# Designing a minibinder against the strand edge of a universal stress protein

A leucine sits at the center of this site on a bacterial universal stress protein. It projects from a strand whose backbone is open for pairing, within reach of both a strand and the helix of a 92-residue minibinder.

Target sequence: MAKQYKRIFAALDGGQTQNMVAERAIELAADTHAALMFGHVVDSVPYEAAGTDFAALAADMKAKLEESIADLLEKARNNPNIPEVQVVVKAGRITETLSEQIIEPYHPDLVICGERGLSNIKYVFVGSVSTYLIRNLRCDVLVVKEDEEA

Starting binder: MIELKVLEEKIVEFEYLGNKFTVLAYIIYEKEGDEEYLIIVSYIYRNGREIHTMIKPMEYMDDKEKMLKIFEETIEFVVNFIKNRAEYEAAQ

In silico complex, binder last:
Amino acid sequence: MAKQYKRIFAALDGGQTQNMVAERAIELAADTHAALMFGHVVDSVPYEAAGTDFAALAADMKAKLEESIADLLEKARNNPNIPEVQVVVKAGRITETLSEQIIEPYHPDLVICGERGLSNIKYVFVGSVSTYLIRNLRCDVLVVKEDEEA
Amino acid sequence: MIELKVLEEKIVEFEYLGNKFTVLAYIIYEKEGDEEYLIIVSYIYRNGREIHTMIKPMEYMDDKEKMLKIFEETIEFVVNFIKNRAEYEAAQ
Repeated sequence: MAKQYKRIFAALDGGQTQNMVAERAIELAADTHAALMFGHVVDSVPYEAAGTDFAALAADMKAKLEESIADLLEKARNNPNIPEVQVVVKAGRITETLSEQIIEPYHPDLVICGERGLSNIKYVFVGSVSTYLIRNLRCDVLVVKEDEEA
Repeated sequence: MIELKVLEEKIVEFEYLGNKFTVLAYIIYEKEGDEEYLIIVSYIYRNGREIHTMIKPMEYMDDKEKMLKIFEETIEFVVNFIKNRAEYEAAQ
């Protein structure tokens, strides 16, 4: 197969697998000469009753995300095989915000995410968010699980 | 209600750069209401441990020969992905 991906979205959640997801995304973006976007959606539900400024919340979380992956972000931006690197953080209802504010505008052909508790049965395909992505995005999904070998 | 069926299964095993890899691949049919989906799920193992899962949506079709061709092409893609990843890791 020739070069396959053109736009990769790496979903970072701040968990234990965040760095591994980012690393795999950089590897694949460099290998395929794809544009790379790191992203996160801050769940707005806990903050709705407080009248929180969601734009300010997203901006604060973006700064924290960028700090948490600063070395990896620099590695990606300095890679001559990766034509574009972006960091995007939005606040809102998770699935709607991911679909409408990130996926539809960016049109990735690969989404990379972490997976916890993925069972060994062949029908278990993750919670409602992952099922939503497969049914509605029509792009490839890579689930990263290598934490236990590091 | 969601209806799920496994339409095809294939196991590919190989050694590369000192590791034993297994790809356990499936074509899964899924129906919800009037909507029908085909997806290819590949579970990837290194030395007996699951390391990745790759999911590739497939256009729904009632053409078995074309479906199987896409399945084989997808498995070939997954094998190349594994080899490229192993080469990257060895170069670190």

That leucine is target L142. The binder's fourth strand runs alongside it, with I51, T53 and I55 making backbone hydrogen bonds to target K145, V143 and V141. The binder's helix covers target Y5, R24, E27 and L28, while binder E30 and E32 form salt bridges with target R135.

None of these binders has been made or assayed, so all structures and binding effects are predictions. Each design is built on the baseline, meaning the best sequence so far, and compared with it.

## The binder's sheet and its surroundings

The first design combines R46K in the third strand with E73N in the helix. R46 has no stable target contact, and E73 only grazes target M1. Predicted affinity holds steady, and the start remains the baseline. Neither new residue engages the target, which probably explains the result, although binder I39 now rests against target I134.

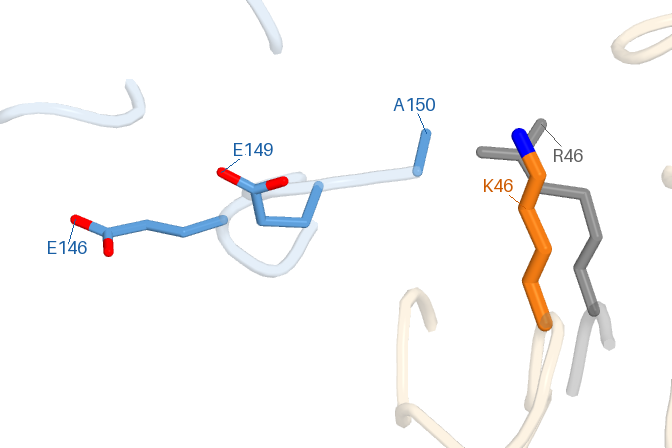
Binder change R46K, with the old side chain gray, the new one orange, and target E146, E149 and A150 blue. The close-ups each come from a single predicted structure, whose polar contacts are dashed; the discussion ignores those that don't recur across predictions.

Next come I39F and M54F. I39 in the third strand just reaches target I134, while M54 in the pairing strand lies against target L142. Predicted affinity rises, and both changes enter the baseline. The binder shifts, F54 covers target D140 as well as L142, and binder I28 and T53 gain contacts with target F125 and K145, respectively. F39 finds no lasting partner, so the broad ring at 54 is the likelier contributor, though its effect is not isolated.

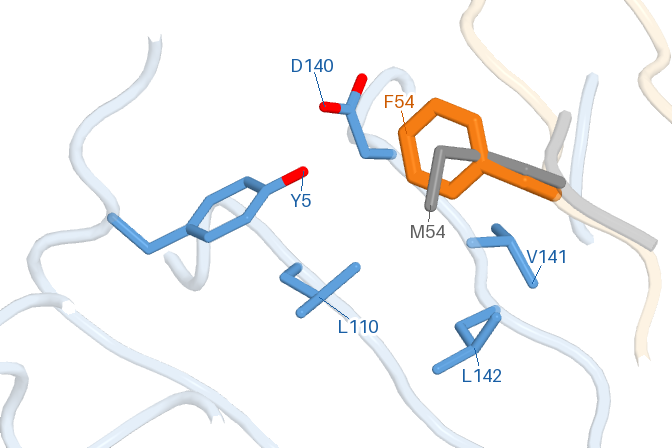
M54F beside target Y5, L110, D140 and L142.

L24V alters a second-strand residue with no steady target contact, and Y37R replaces a tyrosine lying against target R135. The pair makes little difference to predicted affinity and is not kept. V24 stays out of contact, while R37 hydrogen-bonds to the backbone of target R135. Bringing two positive charges together may cancel that benefit.

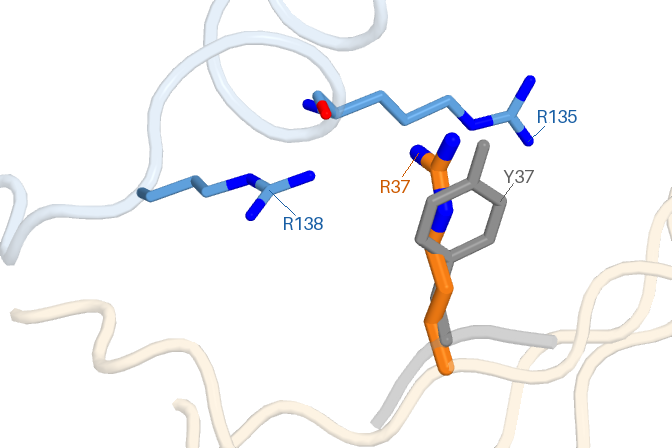
Y37R with target R135 and R138.

In the pairing strand, I51G changes the backbone partner of target K145, and H52V replaces a histidine resting on target L142 and V144. Predicted affinity is about the same, so the baseline stands. V52 keeps both contacts, but G51 loses the backbone bond and the binder shifts. This end of the pairing seems to tolerate some loosening.

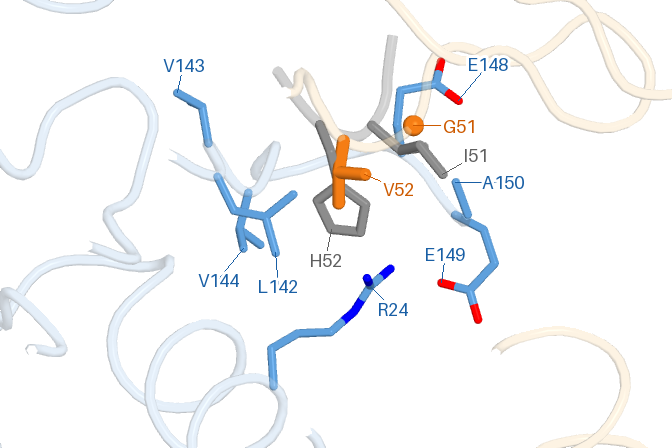
H52V and I51G near target R24, L142, V144 and E148.

E50L removes a salt bridge to target K145, while P57F replaces a proline nestled against target R138 and C139. There is no appreciable change in predicted affinity, and neither is adopted. L50 still touches target K145, and F57 adds a backbone hydrogen bond to target D140. Salt bridges appear elsewhere as other contacts disappear, suggesting an even trade.

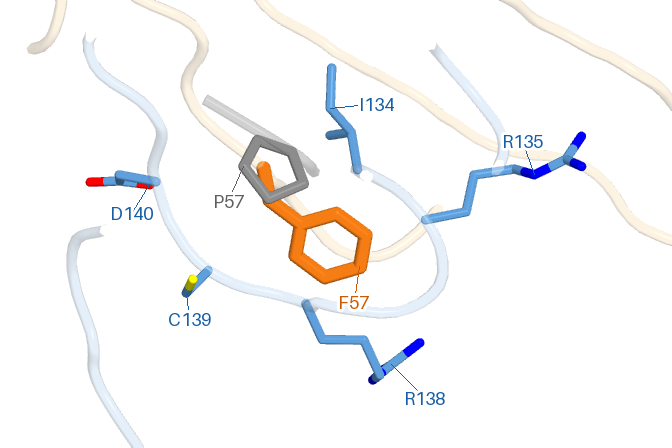
P57F alongside target R138, C139 and D140.

## The middle of the pairing strand

I51Y and F54S change, respectively, the backbone partner of target K145 and the ring covering target D140 and L142. Predicted affinity falls sharply, and the baseline is retained. Y51 preserves the backbone bond and reaches target E146, but S54 merely brushes target V141. The binder moves, and its E50 loses the salt bridge to target K145. Serine is probably too small and polar to cover the leucine.

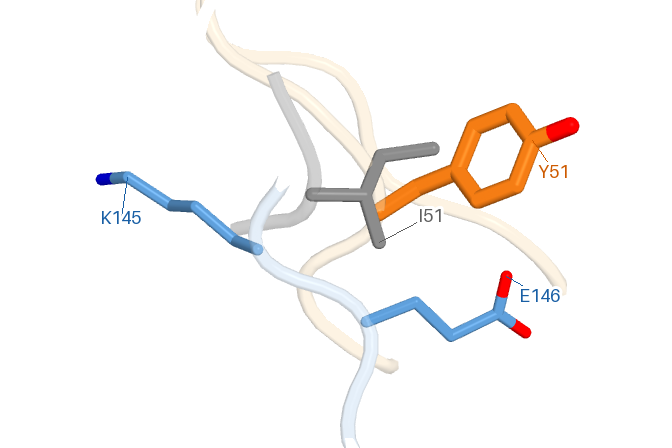
I51Y next to target K145 and E146.

Y45F changes a third-strand residue without a regular target partner. With it comes I55L, where isoleucine touches target I134 and V141 and pairs with the latter's backbone. Predicted affinity stays level, so neither carries forward. F45 remains unengaged, and L55 keeps those interactions while reaching target S130. Either aliphatic shape appears to suit this hydrophobic patch.

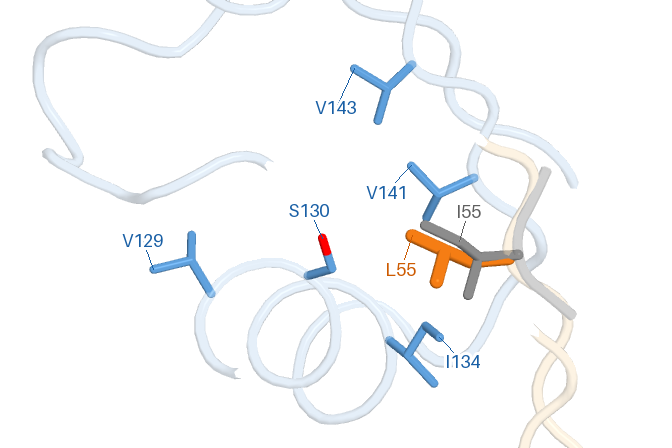
I55L among target S130, I134 and V141.

The next design carries T53Q and Y88Q. T53 pairs with and leans on target V143 and hydrogen-bonds to K145, while Y88 in the helix meets target E27 and K75. The baseline stays, as predicted affinity hardly moves. Q53 retains the pairing and lies along target V143 and K145, whereas Q88 nearly loses touch with target E27. The tyrosine may be dispensable, or a gain at 53 may hide its loss.

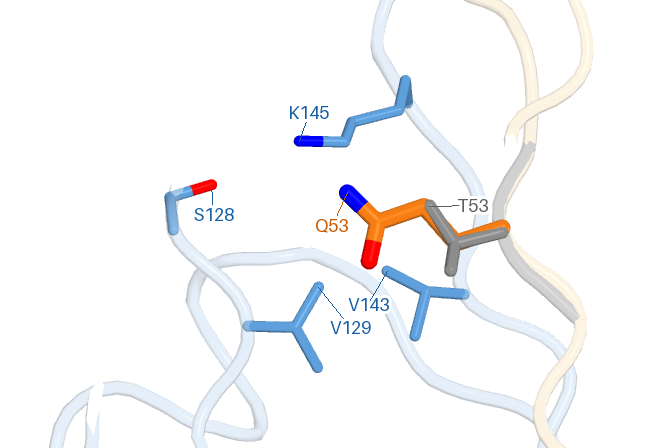
T53Q with target S128, V129, V143 and K145.

L4R replaces a first-strand leucine resting on target F125, and T53I replaces the threonine that contacts target V143 and K145. Predicted affinity rises, making this the baseline. R4 only skims target F125, while I53 keeps the backbone bond and fits against target V143 and K145. Isoleucine favors strands and suits both a valine and the hydrocarbon stem of a lysine. That is a plausible explanation, though L4R may contribute.

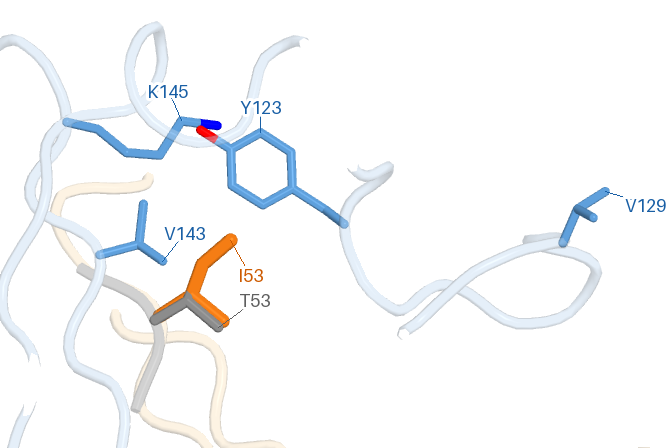
T53I amid target Y123, V129, V143 and K145.

I28N and F54N introduce two asparagines. In this baseline I28, in the second strand, has no persistent target contact, while F54 covers target D140 and L142. The result is a large fall in predicted affinity, and both are dropped. N28 and N54 make only glancing contact with target F125 and V141, respectively. Lost hydrophobic cover at 54 is the likely cause, although N28 could also unsettle the binder's sheet.

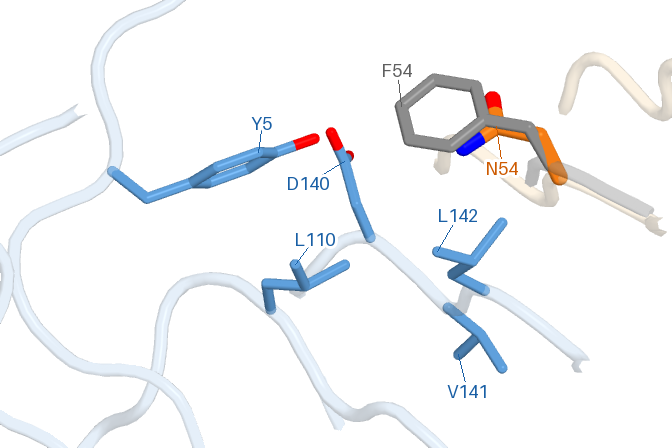
F54N facing target Y5, L110, V141 and L142.

I53K and F54L change neighbors that point to opposite faces of the sheet, I53 toward target V143 and K145, and F54 toward target D140 and L142. Predicted affinity falls, leaving the baseline in place. K53 retains only its backbone bond. L54 touches target L142 but not D140, and binder H52 comes off that leucine. Thinner packing on both faces could account for the loss.

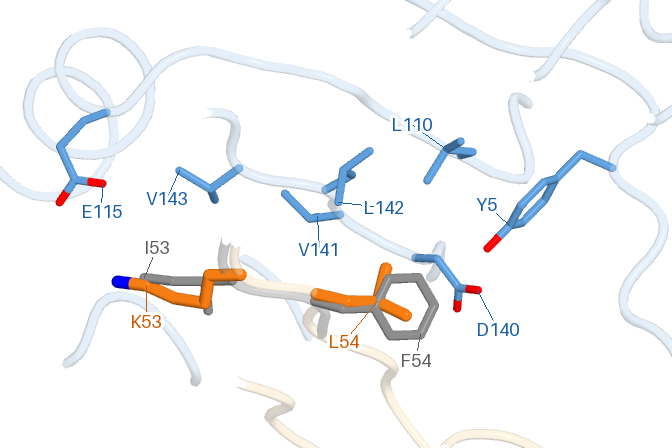
I53K and F54L along target D140, V141, L142 and V143.

R4V replaces an arginine that scarcely reaches target F125, and P57Y replaces the proline against target R138 and C139. With predicted affinity essentially unchanged, neither is kept. V4 has no stable contact. Y57 preserves the packing and adds hydrogen bonds to target R138 and D140, but binder K56 stops packing against D140. The P57F design loses that packing too, so a ring here may simply exchange one contact for another.

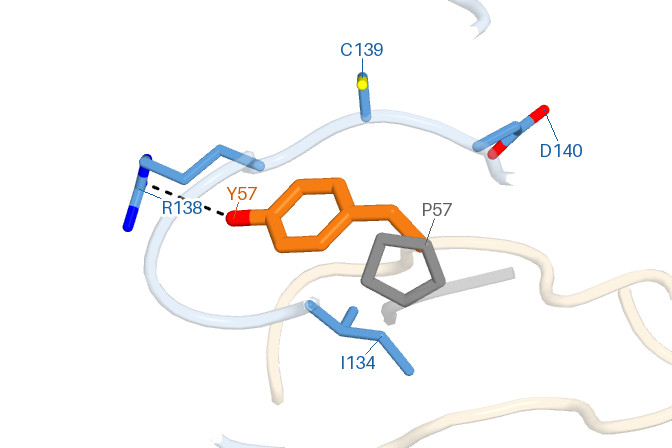
P57Y near target I134, R138, C139 and D140.

R4E reverses the charge at the fringe of target F125, while F54M puts methionine back in place of the ring over target D140 and L142. Predicted affinity falls, and the design is set aside. Although E4 settles against target F125, M54 only grazes target V141 and L142. This supports the idea that the ring drives the earlier gain from I39F and M54F.

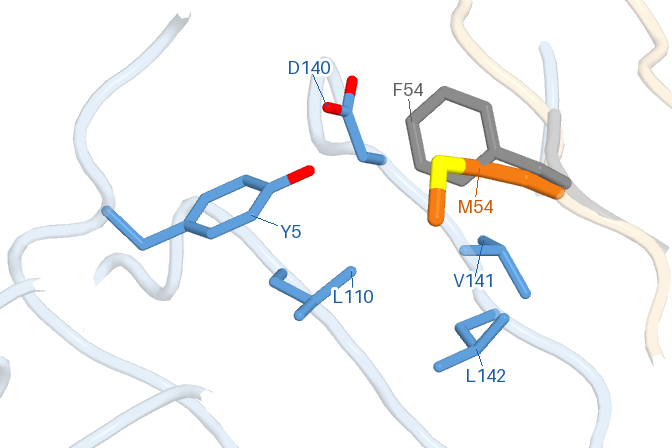
F54M opposite target Y5, D140, V141 and L142.

F54R replaces the same ring on target D140 and L142, and I55M replaces the isoleucine touching target I134 and pairing with V141. This design falls below the baseline in predicted affinity. R54 forms a salt bridge with target D140 and a hydrogen bond with Y5, and M55 preserves its predecessor's contacts. However, position 54 no longer covers target L142, and binder K56 loses its own bridge to D140. The new polar contacts apparently cannot repay those losses.

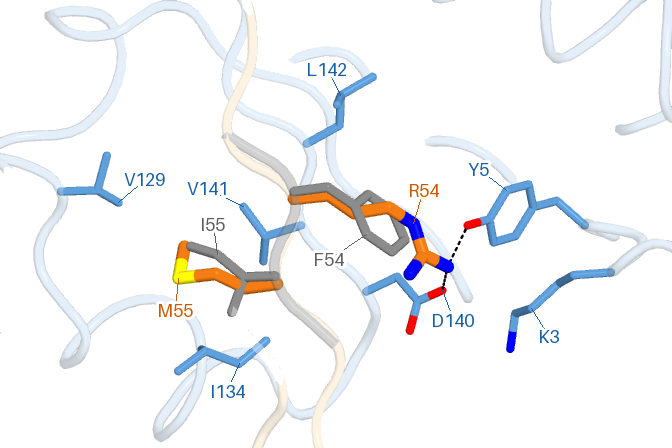
I55M and F54R with target Y5, I134, D140, V141 and L142.

## The charged flanks and the helix

Y37E changes the tyrosine against target R135, and E50W replaces the glutamate bridging to target K145. Predicted affinity falls steeply, so neither is retained. E37 forms a salt bridge with target R138 and W50 lies on target K145, but the binder shifts, and its E30 and E32 both lose their bridges to target R135. Since the E50L design tolerates losing the K145 bridge, the wider rearrangement is the likelier cause. Either change could trigger it.

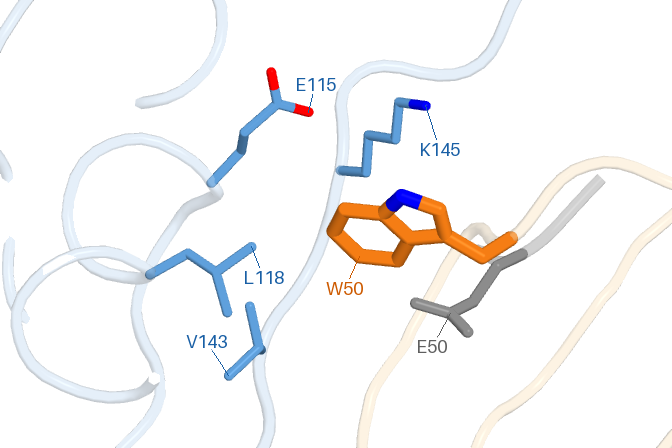
E50W beside target E115, L118, V143 and K145.

L24K comes with I51T. L24 has no regular target partner, and I51 pairs with the backbone of target K145. Here predicted affinity rises, and both join the baseline. K24 stays off the target, T51 keeps the same bond, and binder H52 gains a hydrogen bond to target R24. That bond also appears in designs with no predicted gain, so the contacts do not explain this improvement.

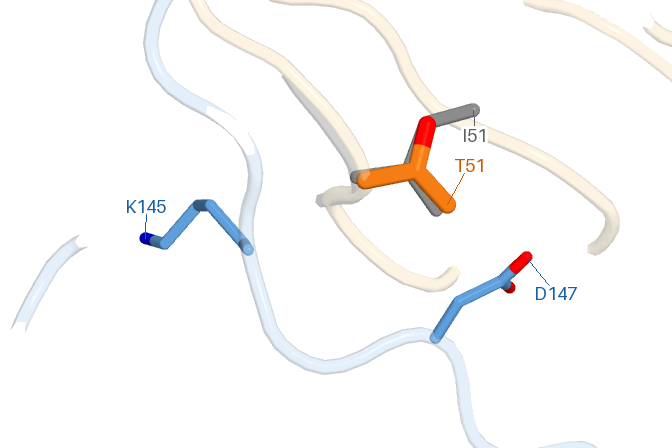
I51T with target K145 and D147.

Y37L replaces the ring on target R135, while F81Y adds a hydroxyl to a helix residue touching target R24, L28 and L142. Predicted affinity is little changed, and the baseline holds. L37 contacts target I134 and R135, and binder E35 gains a bridge to R135. Y81 keeps target L28 and L142 but leaves R24, suggesting that either ring can cover the leucines.

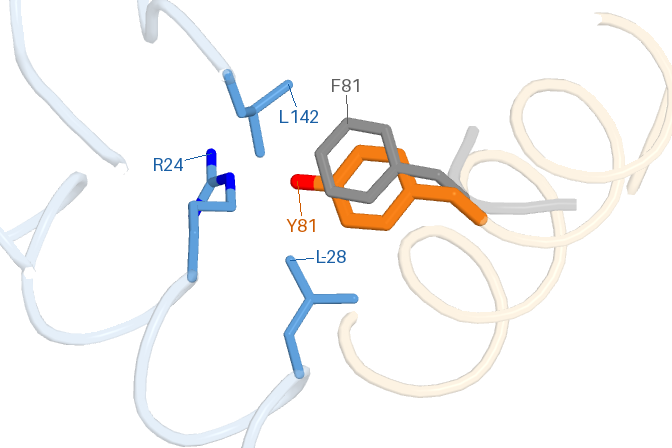
F81Y against target R24, L28 and L142.

Y37D and R49K change residues resting on target R135 and E148, respectively. Predicted affinity remains comparable, and neither is carried forward. D37 touches target I134 and forms a salt bridge with R135, while K49 only brushes the target's acidic tail. A negative charge at 37 therefore seems insufficient to explain the fall with Y37E and E50W.

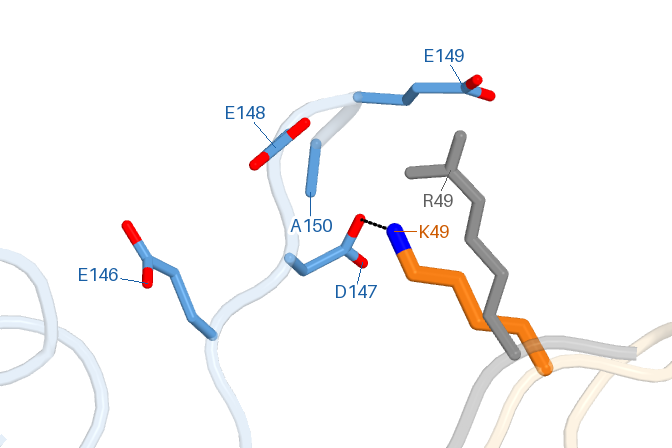
R49K near target E146, D147, E148 and E149.

## The whole interface

The best design is the one that adds L24K and I51T to the earlier I39F, M54F, L4R and T53I. Its predicted affinity is far above that of the start, and its interface is modelled with confidence.

Final binder: MIERKVLEEKIVEFEYLGNKFTVKAYIIYEKEGDEEYLFIVSYIYRNGRETHIFIKPMEYMDDKEKMLKIFEETIEFVVNFIKNRAEYEAAQ

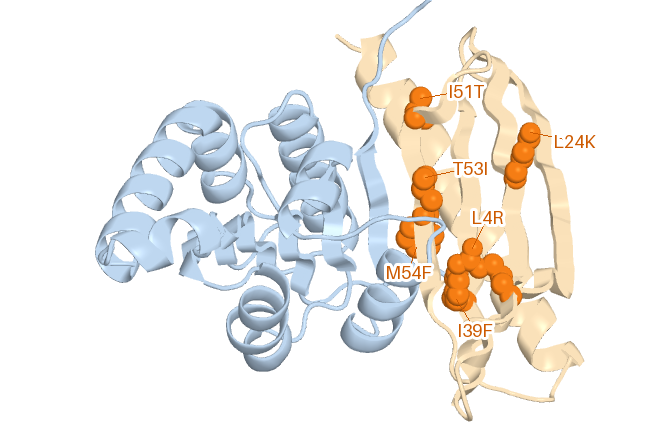
The final complex, with the target pale blue, the binder pale orange, and side chains that differ from the start shown as orange spheres.

The predictions favor a binder strand whose positions 51, 53 and 55 pair with target K145, V143 and V141. The clearest side-chain preference is phenylalanine at 54, covering target L142 and D140. On the other face, they favor isoleucine at 53 and an aliphatic residue such as isoleucine or leucine at 55, while threonine serves at 51. Because the changes come in pairs, these individual preferences remain inferences.

Around that core, the favored models keep an aromatic residue at binder 81 over target L28 and L142, binder E30 and E32 against target R135, and binder E50 and K56 opposite target K145 and D140. Binder positions 37 and 57 accept varied side chains without a clear predicted gain.

Above all, the predictions argue against small polar residues at 54. They also disfavor giving up hydrophobic packing at 53 and 54, even in exchange for a salt bridge, and combinations that pull the binder's glutamates away from target R135.